A methionine on a helix of the target, a response regulator from Bacteroidota, is the landmark of this binding site. Other hydrophobic side chains surround it, and the site extends across a strand to a further helix. The binder is a nanobody. All structures and effects described here come from computation, with no experiment behind them.

Target sequence: MIKKLLCIDDDVTTLMLIKMVTEKASFAKEVVVAMNGKEALAYYENLLNEPASKQADYPRLIFLDLNMPVMNGWEFLEEFVRTYLPQFPDTKVVILSSSANPVDKEKAKLYPIIIGYISKPITADLLKMLVKK

Starting nanobody: QVQLVESGGGSVQAGGSLRLSCAASGVGYKIRAMGWFRQAPGKQREFVAAIDISTGRTYYADSVKGRFTITRDNAKNTMYLQMDSLKPEDTAVYYCNALARTSPGVSGFYWGQGTQVTVSS

Modelled complex:
């Protein structure tokens, strides 16, 4: 069971489903949400202003949607890797996509922190497979 | 913190109707979405319906589509689930759920305590 999962996705159905299947699988102690890349970056910036003990409680896993308004998943990831990853080095990312895009799949290979690329909808069986990895 | 209070549960005969309510209260929180889940005895909790507060877009499980309608009161943080053409298989404890902003840049999930719906044939 991971301590904290951050879901970055603007789709309410996906977010509610993630909450349901993560509870079913006992996947995470806490599930937190940012509804676009800009909100997610604001979370990390605010976390940098917290005491060290609170900073250490950062999400070790991110479920990242690529297609979001305001700031898309790639824009978030580029800024996260450049600006925040040095302070949160154990962070891993799983991309959640509504459809397979070969360009996005190839681009994902350029980021060592991306450990998975999964089609929506997410299921409890998919989560169990991630824990085994 | 966000507090959710469900009401409107009860017993009806098949073919009947019920309306569930979920009132959200609290200070310093912004509700982003609300929804309903249900759990029948010996079954796992399942999704029923949800509404995105900012867009008004609604979502339904296939098993309830066309029979259940989720709505909100714009003047209140209250969500309703109108349940028509009820079937015995709709018997369950119904839980309200809310996605609400809990700190800068991040939101969390909150649950009500549940309300029983019983549909007899």
């Amino acid at each position: 069971m991971i301590k904290k999962l951050l879901c970055i996705d603007d789709d309410v159905t996906t977010l509610m489903l993630i909450k349901m299947v993560t509870e079913k699988a006992s996947f995470a102690k806490e599930v937190v949400v940012a509804m676009n890349g800009k909100e997610a970056l604001a979370y990390y910036e605010n976390l940098l202003n917290e005491p060290a003990s609170k900073q250490a409680d950062y999400p070790r896993l991110i479920f990242l949607d690529l297609n979001m308004p305001v700031m898309n998943g790639w824009e978030f990831l580029e800024e996260f890797v450049r600006t925040y990853l040095p302070q949160f080095p154990d962070t891993k990312v799983v991309i959640l996509s509504s459809s397979a895009n070969p360009v996005d799949k190839e681009k994902a290979k350029l980021y060592p922190i991306i450990i998975g690329y999964i089609s929506k909808p997410i299921t409890a069986d998919l989560l169990k497979m991630l824990v085994k990895k | 913190q966000v507090q959710l209070v469900e009401s409107g549960g009860g017993s009806v005969q098949a073919g009947g109707s019920l309306r569930l309510s979920c009132a959200a209260s609290g200070v310093g929180y912004k509700i982003r979405a609300m929804g309903w889940f249900r759990q029948a005895p010996g079954k796992q909790r399942e999704f029923v319906a949800a509404i995105d507060i900012s867009t008004g877009r609604t979502y339904y499980a296939d098993s309830v589509k066309g029979r259940f309608t989720i709505t909100r009161d714009n003047a209140k943080n209250t969500m309703y689930l109108q349940m028509d053409s009820l079937k015995p298989e709709d018997t369950a404890v119904y839980y309200c759920n809310a996605l609400a902003r809990t700190s800068p840049g991040v939101s969390g999930f909150y649950w009500g305590q549940g309300t029983q719906v019983t549909v007899s044939s």

Numbering runs sequentially along each chain, without an antibody scheme, which makes that methionine the target's M16. Every edit is in the nanobody, and each mutant is built on and compared with the current lead, initially the starting design.

## Position 108

The first edit is G to Q at position 108 in CDR3, where glycine only grazes target V31. The modelled interface improves, and this mutant becomes the current lead. Glutamine hydrogen-bonds to target E30 and rests against V32, probably helping by reaching a surface that glycine cannot.

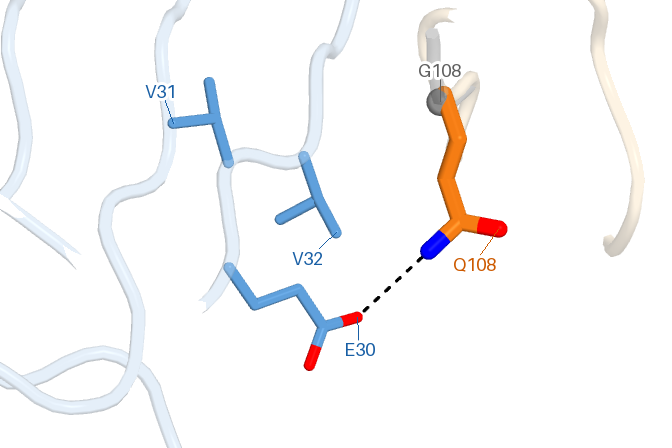
G to Q at position 108 beside target E30, V31 and V32, with the old side chain gray, the new one orange and target residues blue. Each close-up shows one of several predicted models, with close polar atoms joined by dashes; the description keeps to bonds found in a majority of the models.

## Position 109

Next door in CDR3, F to I at position 109 replaces a ring lying against target L15, M16, K19 and V33. Predicted affinity increases, and the edit is kept. Isoleucine retains only K19 and V33, while contacts shift elsewhere: nanobody A50 now meets target M16, and R45 takes over target M20 from F37. The smaller side chain may let the surrounding surface settle better.

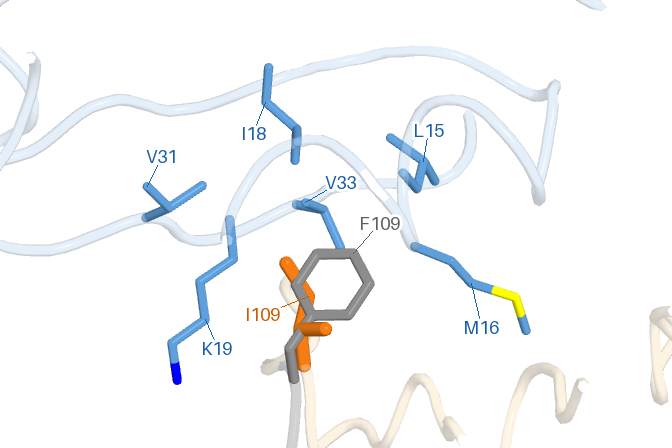
F to I at position 109, with target L15, M16, K19 and V33.

## Position 99

The edit L to I at position 99 reshapes a CDR3 residue touching target L15 and M16. The mutant ranks better and takes over as the current lead. Isoleucine holds both contacts and adds target V12, while nanobody F37, Y59 and I109 regain target M20, T13 and L15, respectively. Branching nearer the backbone seems to suit this hydrophobic patch.

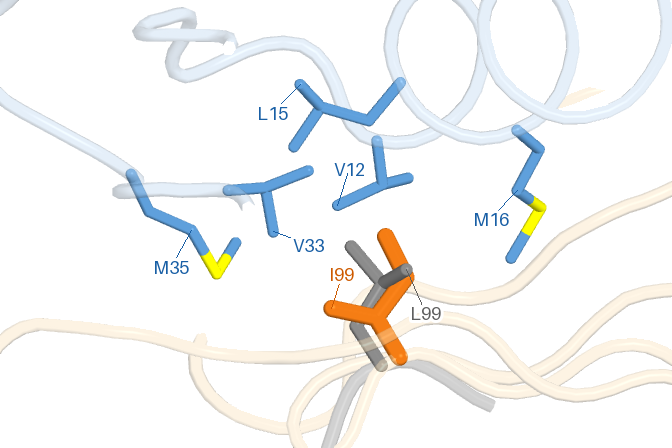
L to I at position 99, with target V12, L15 and M16.

## Position 59

In CDR2, Y to R at position 59 removes a ring that covers target V12 and T13. Predicted binding is unchanged, so tyrosine stays. Arginine keeps T13 and forms a salt bridge with target D11, which may just offset the lost V12 contact.

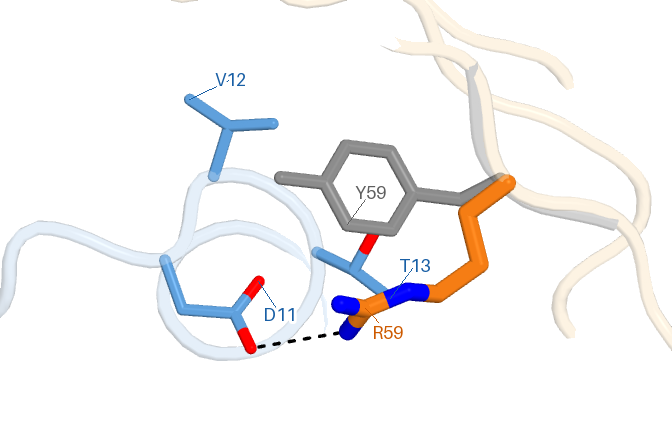
Y to R at position 59, with target D11, V12 and T13.

## Position 106

V to Y at position 106 enlarges a CDR3 residue nestled against target V32 and Y43. The modelled interface deteriorates, and the edit is dropped. Tyrosine keeps both contacts and even hydrogen-bonds to target E30. Its bulk may shift the loop, since nanobody P104 trades its packing against target N46 for a backbone hydrogen bond.

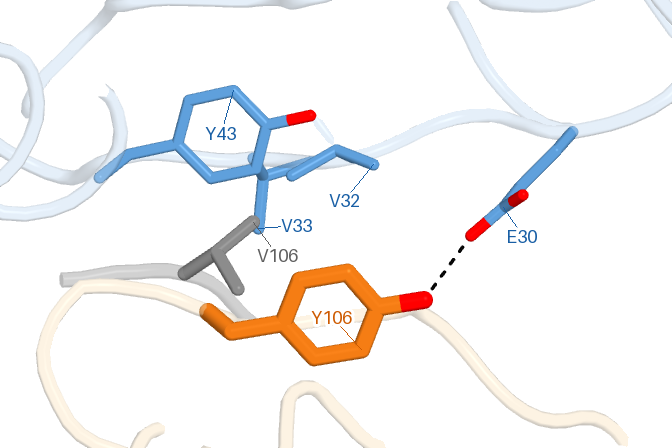
V to Y at position 106, with target E30, V32 and Y43.

## Position 107

This mutant carries S to Y at position 107, a CDR3 residue whose backbone hydrogen-bonds to that of target V33. It ranks far worse. The backbone bond survives, and tyrosine lies against target V33, M35 and E39, hydrogen-bonding to the glutamate. However, nanobody R32 loses its salt bridge to E39, and W111 its hydrogen bond to target E23. A large side chain here appears to disturb other parts of the interface.

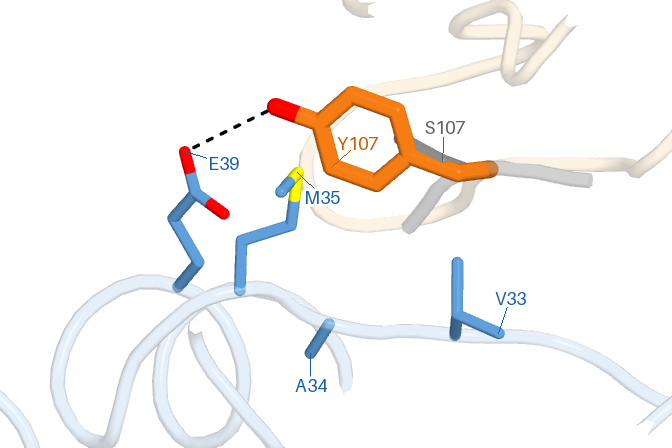
S to Y at position 107, with target V33, M35 and E39.

## Position 109 revisited

I to F at position 109 restores the original ring, now alongside nanobody I99, where isoleucine touches target L15, K19 and V33. Predicted affinity decreases sharply. Phenylalanine reaches the same residues, but nanobody R45, F47 and I99 lose target M20, T13 and V12, respectively. The ring plausibly keeps the wider surface from seating closely.

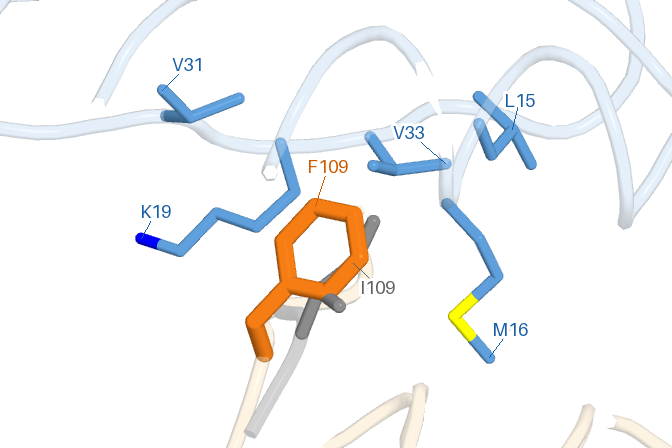
I to F at position 109, with target L15, K19 and V33.

## Position 101

R to P at position 101 alters a CDR3 residue that pairs with target E39 in the starting design but only brushes it in the current lead. The edit is predicted to be harmless, though without an advantage it is not adopted. Proline makes no lasting target contact, suggesting that the arginine contributes little by this stage.

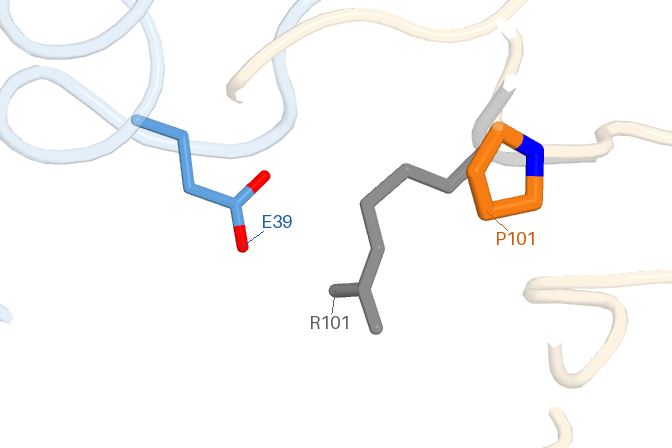
R to P at position 101, with target E39.

## Position 33

In CDR1, A to S at position 33 adds a hydroxyl to a side chain that sits against target V12. Predicted binding is greatly reduced. Serine only skims target V12, M16 and M35, and nanobody I99 also loses V12. A polar group is probably costly among these nonpolar neighbours.

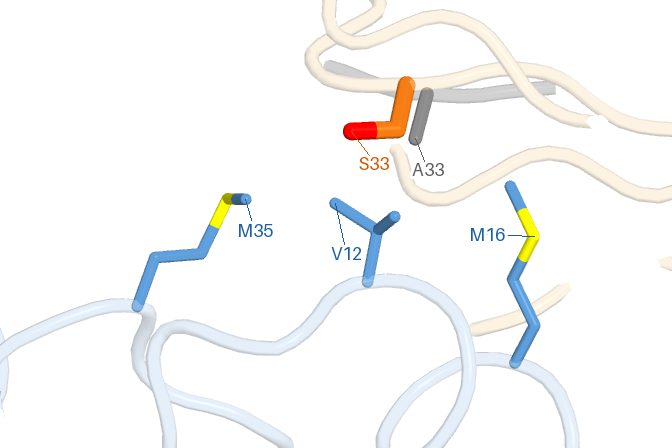
A to S at position 33, with target V12, M16 and M35.

## Position 32

R to H at position 32 replaces the CDR1 arginine that lies along target M35 and forms a salt bridge with E39. The modelled interface deteriorates markedly. Histidine hardly reaches either residue, and nanobody F37 and W111 lose target M20. Being shorter and mostly uncharged, it likely cannot hold this edge of the site.

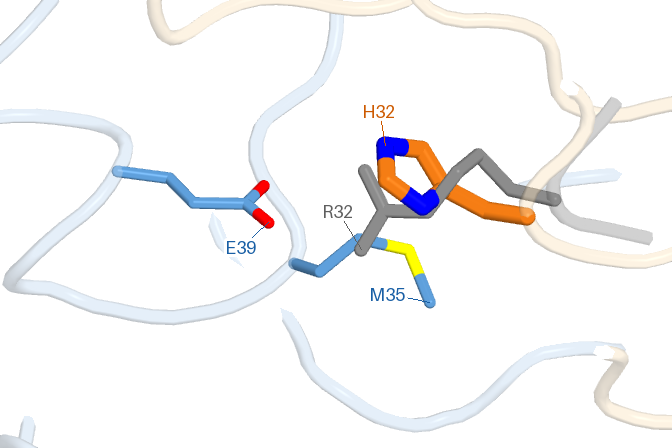
R to H at position 32, with target M35 and E39.

## Position 104

The edit P to V at position 104 concerns a CDR3 residue resting on target N46. The mutant ranks about the same, and proline remains. Valine keeps N46 and adds target A42, so this peripheral spot seems to accept either small nonpolar residue.

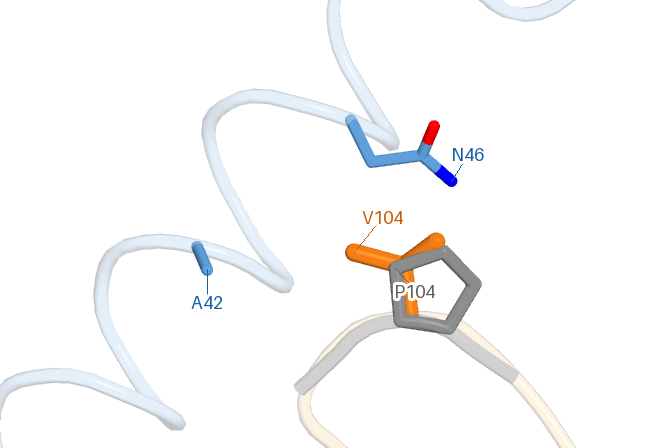
P to V at position 104, with target A42 and N46.

## Position 32 revisited

R to K at position 32 keeps the positive charge of the arginine that engages target M35 and E39. The edit is predicted to be harmful, though less so than histidine. Lysine preserves both contacts, including the salt bridge, but nanobody Y59 loses target T13 and W111 loses its bond to target E23. Arginine's reach and broad charged group may position the nanobody better than charge alone can.

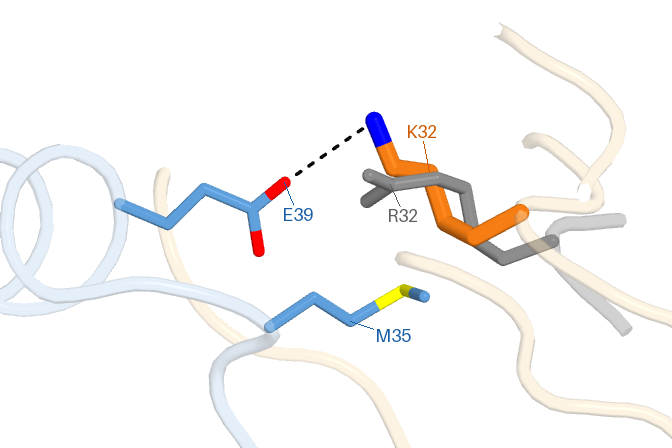
R to K at position 32, with target M35 and E39.

## A charge at position 109

With I to R at position 109, a long cationic side chain replaces the isoleucine against target L15, K19 and V33. The mutant ranks far worse. The prediction yields no reliable bound arrangement, so its contacts cannot be read. Placing a positive charge in a hydrophobic patch beside K19 is a plausible cause.

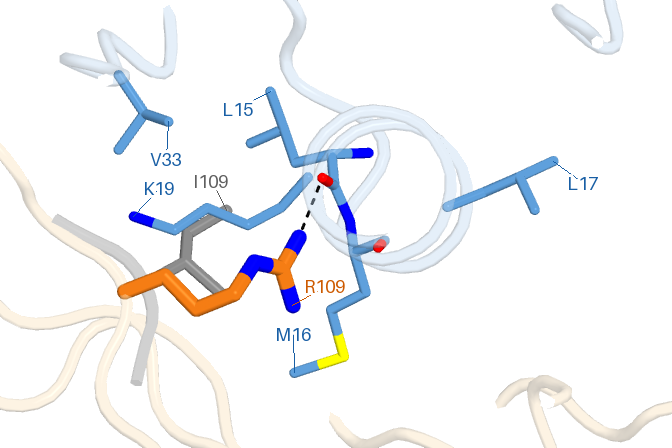
I to R at position 109, with target L15, M16, K19 and V33.

## An isomer at position 109

I to L at position 109 moves only a branch point in the side chain facing target L15, K19 and V33. Predicted affinity decreases. Leucine keeps these contacts and adds target M16, so the contacts do not explain the decline. Together with the other variants, it suggests a preference for isoleucine's particular shape.

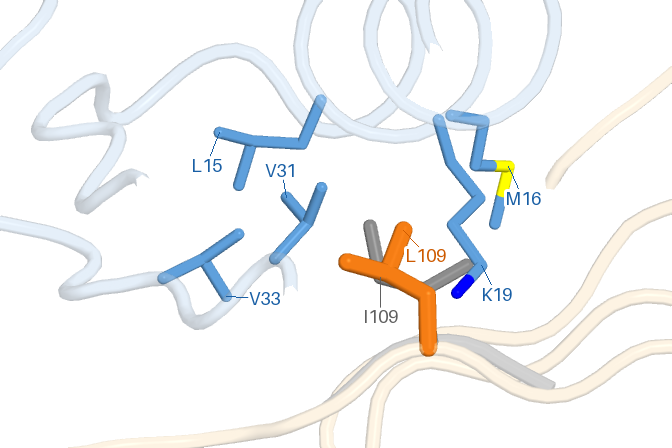
I to L at position 109, with target L15, M16, K19 and V33.

## Position 97

At the base of CDR3, N to L at position 97 changes a residue touching target M16. Predicted binding is unchanged, and asparagine is retained. Leucine makes the same contact, so extra hydrophobicity apparently adds little on this side of the methionine.

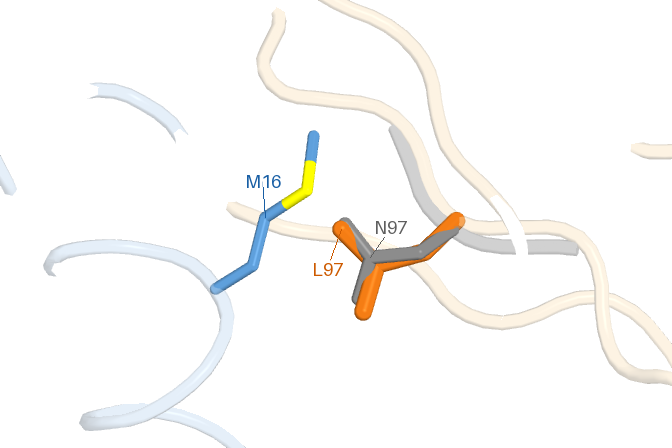
N to L at position 97, with target M16.

## Position 107 revisited

S to I at position 107 puts a branched side chain on the residue that bonds backbone to backbone with target V33. The edit is predicted to be very harmful. Isoleucine keeps that bond and adds side-chain contact with V33, yet nanobody F37, D52 and Y59 lose target M20, V12 and T13, respectively. As with tyrosine, bulk here seems to pull distant contacts out of place.

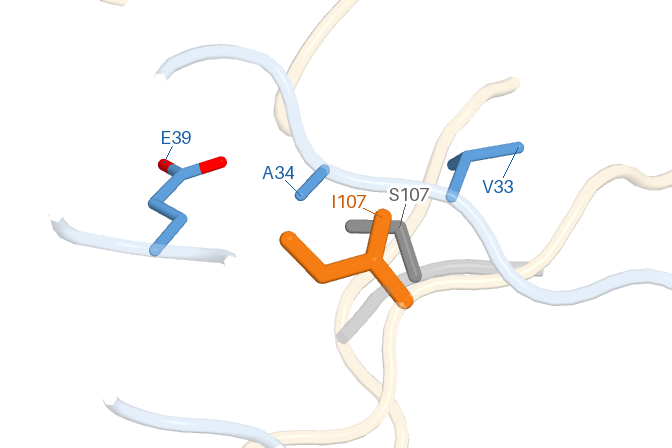
S to I at position 107, with target V33, A34 and E39.

## Position 35

G to R at position 35 introduces a long side chain where a CDR1 glycine makes faint contact with target M16. The mutant ranks far worse, and no dependable binding geometry emerges. There is probably no room for arginine, or its charge, so close to the methionine.

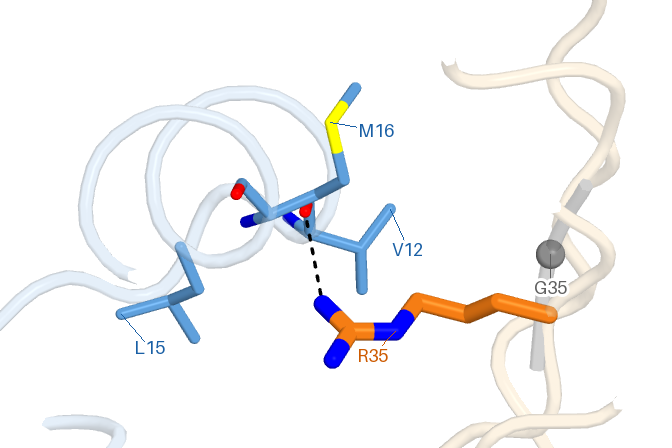
G to R at position 35, with target V12, L15 and M16.

## Position 106 revisited

V to L at position 106 modestly lengthens the side chain against target V32 and Y43. Predicted affinity holds level, and valine stays. Leucine makes the same contacts, suggesting that this spot tolerates a slightly larger aliphatic residue better than it does tyrosine.

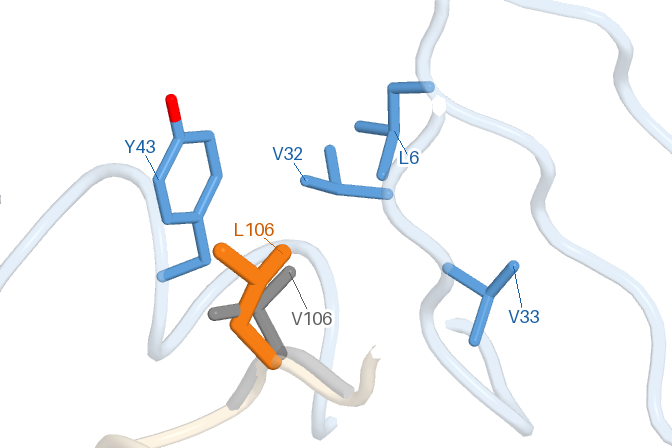
V to L at position 106, with target V32, V33 and Y43.

## The resulting design

The best design overall combines G to Q at position 108, F to I at position 109 and L to I at position 99. It ranks far better than the start, and its interface is predicted with confidence.

Final nanobody: QVQLVESGGGSVQAGGSLRLSCAASGVGYKIRAMGWFRQAPGKQREFVAAIDISTGRTYYADSVKGRFTITRDNAKNTMYLQMDSLKPEDTAVYYCNAIARTSPGVSQIYWGQGTQVTVSS

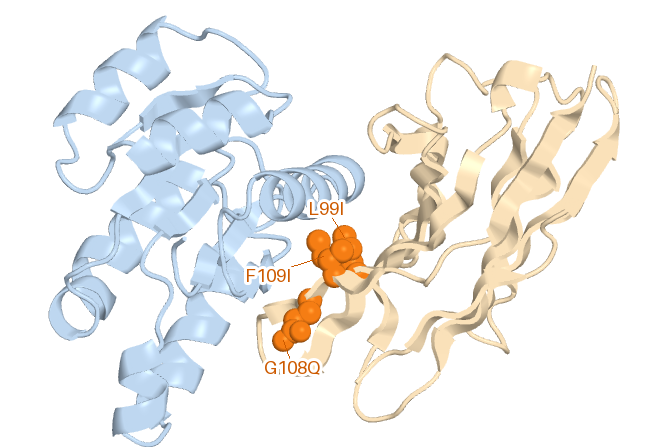
The whole final complex, with the target pale blue, the nanobody pale orange and side chains that differ from the start as orange spheres.

## What the target asks for

The predictions favor a close, mainly nonpolar fit around target V12, L15, M16 and V33. Isoleucine is preferred at nanobody positions 99 and 109, with alanine at 33 and glycine at 35 keeping that surface compact. Framework residues F37, R45 and W111 extend it over target M20. At the edges, the models favor arginine at 32 for target M35 and E39, serine at 107 for the backbone bond to target V33, and valine or leucine at 106 against target V32 and Y43. Glutamine at 108 is predicted to help, although its bond to target E30 does not persist in the final model.

Nanobody positions 59, 97, 101 and 104 each tolerate the substitution tried, without predicted gain. The predictions argue against bulk at 107, aromatic rings at 106 or 109, a hydroxyl at 33, and arginine at 35 or 109. Extra local contacts are no guarantee of better predicted binding, especially when contacts elsewhere are lost.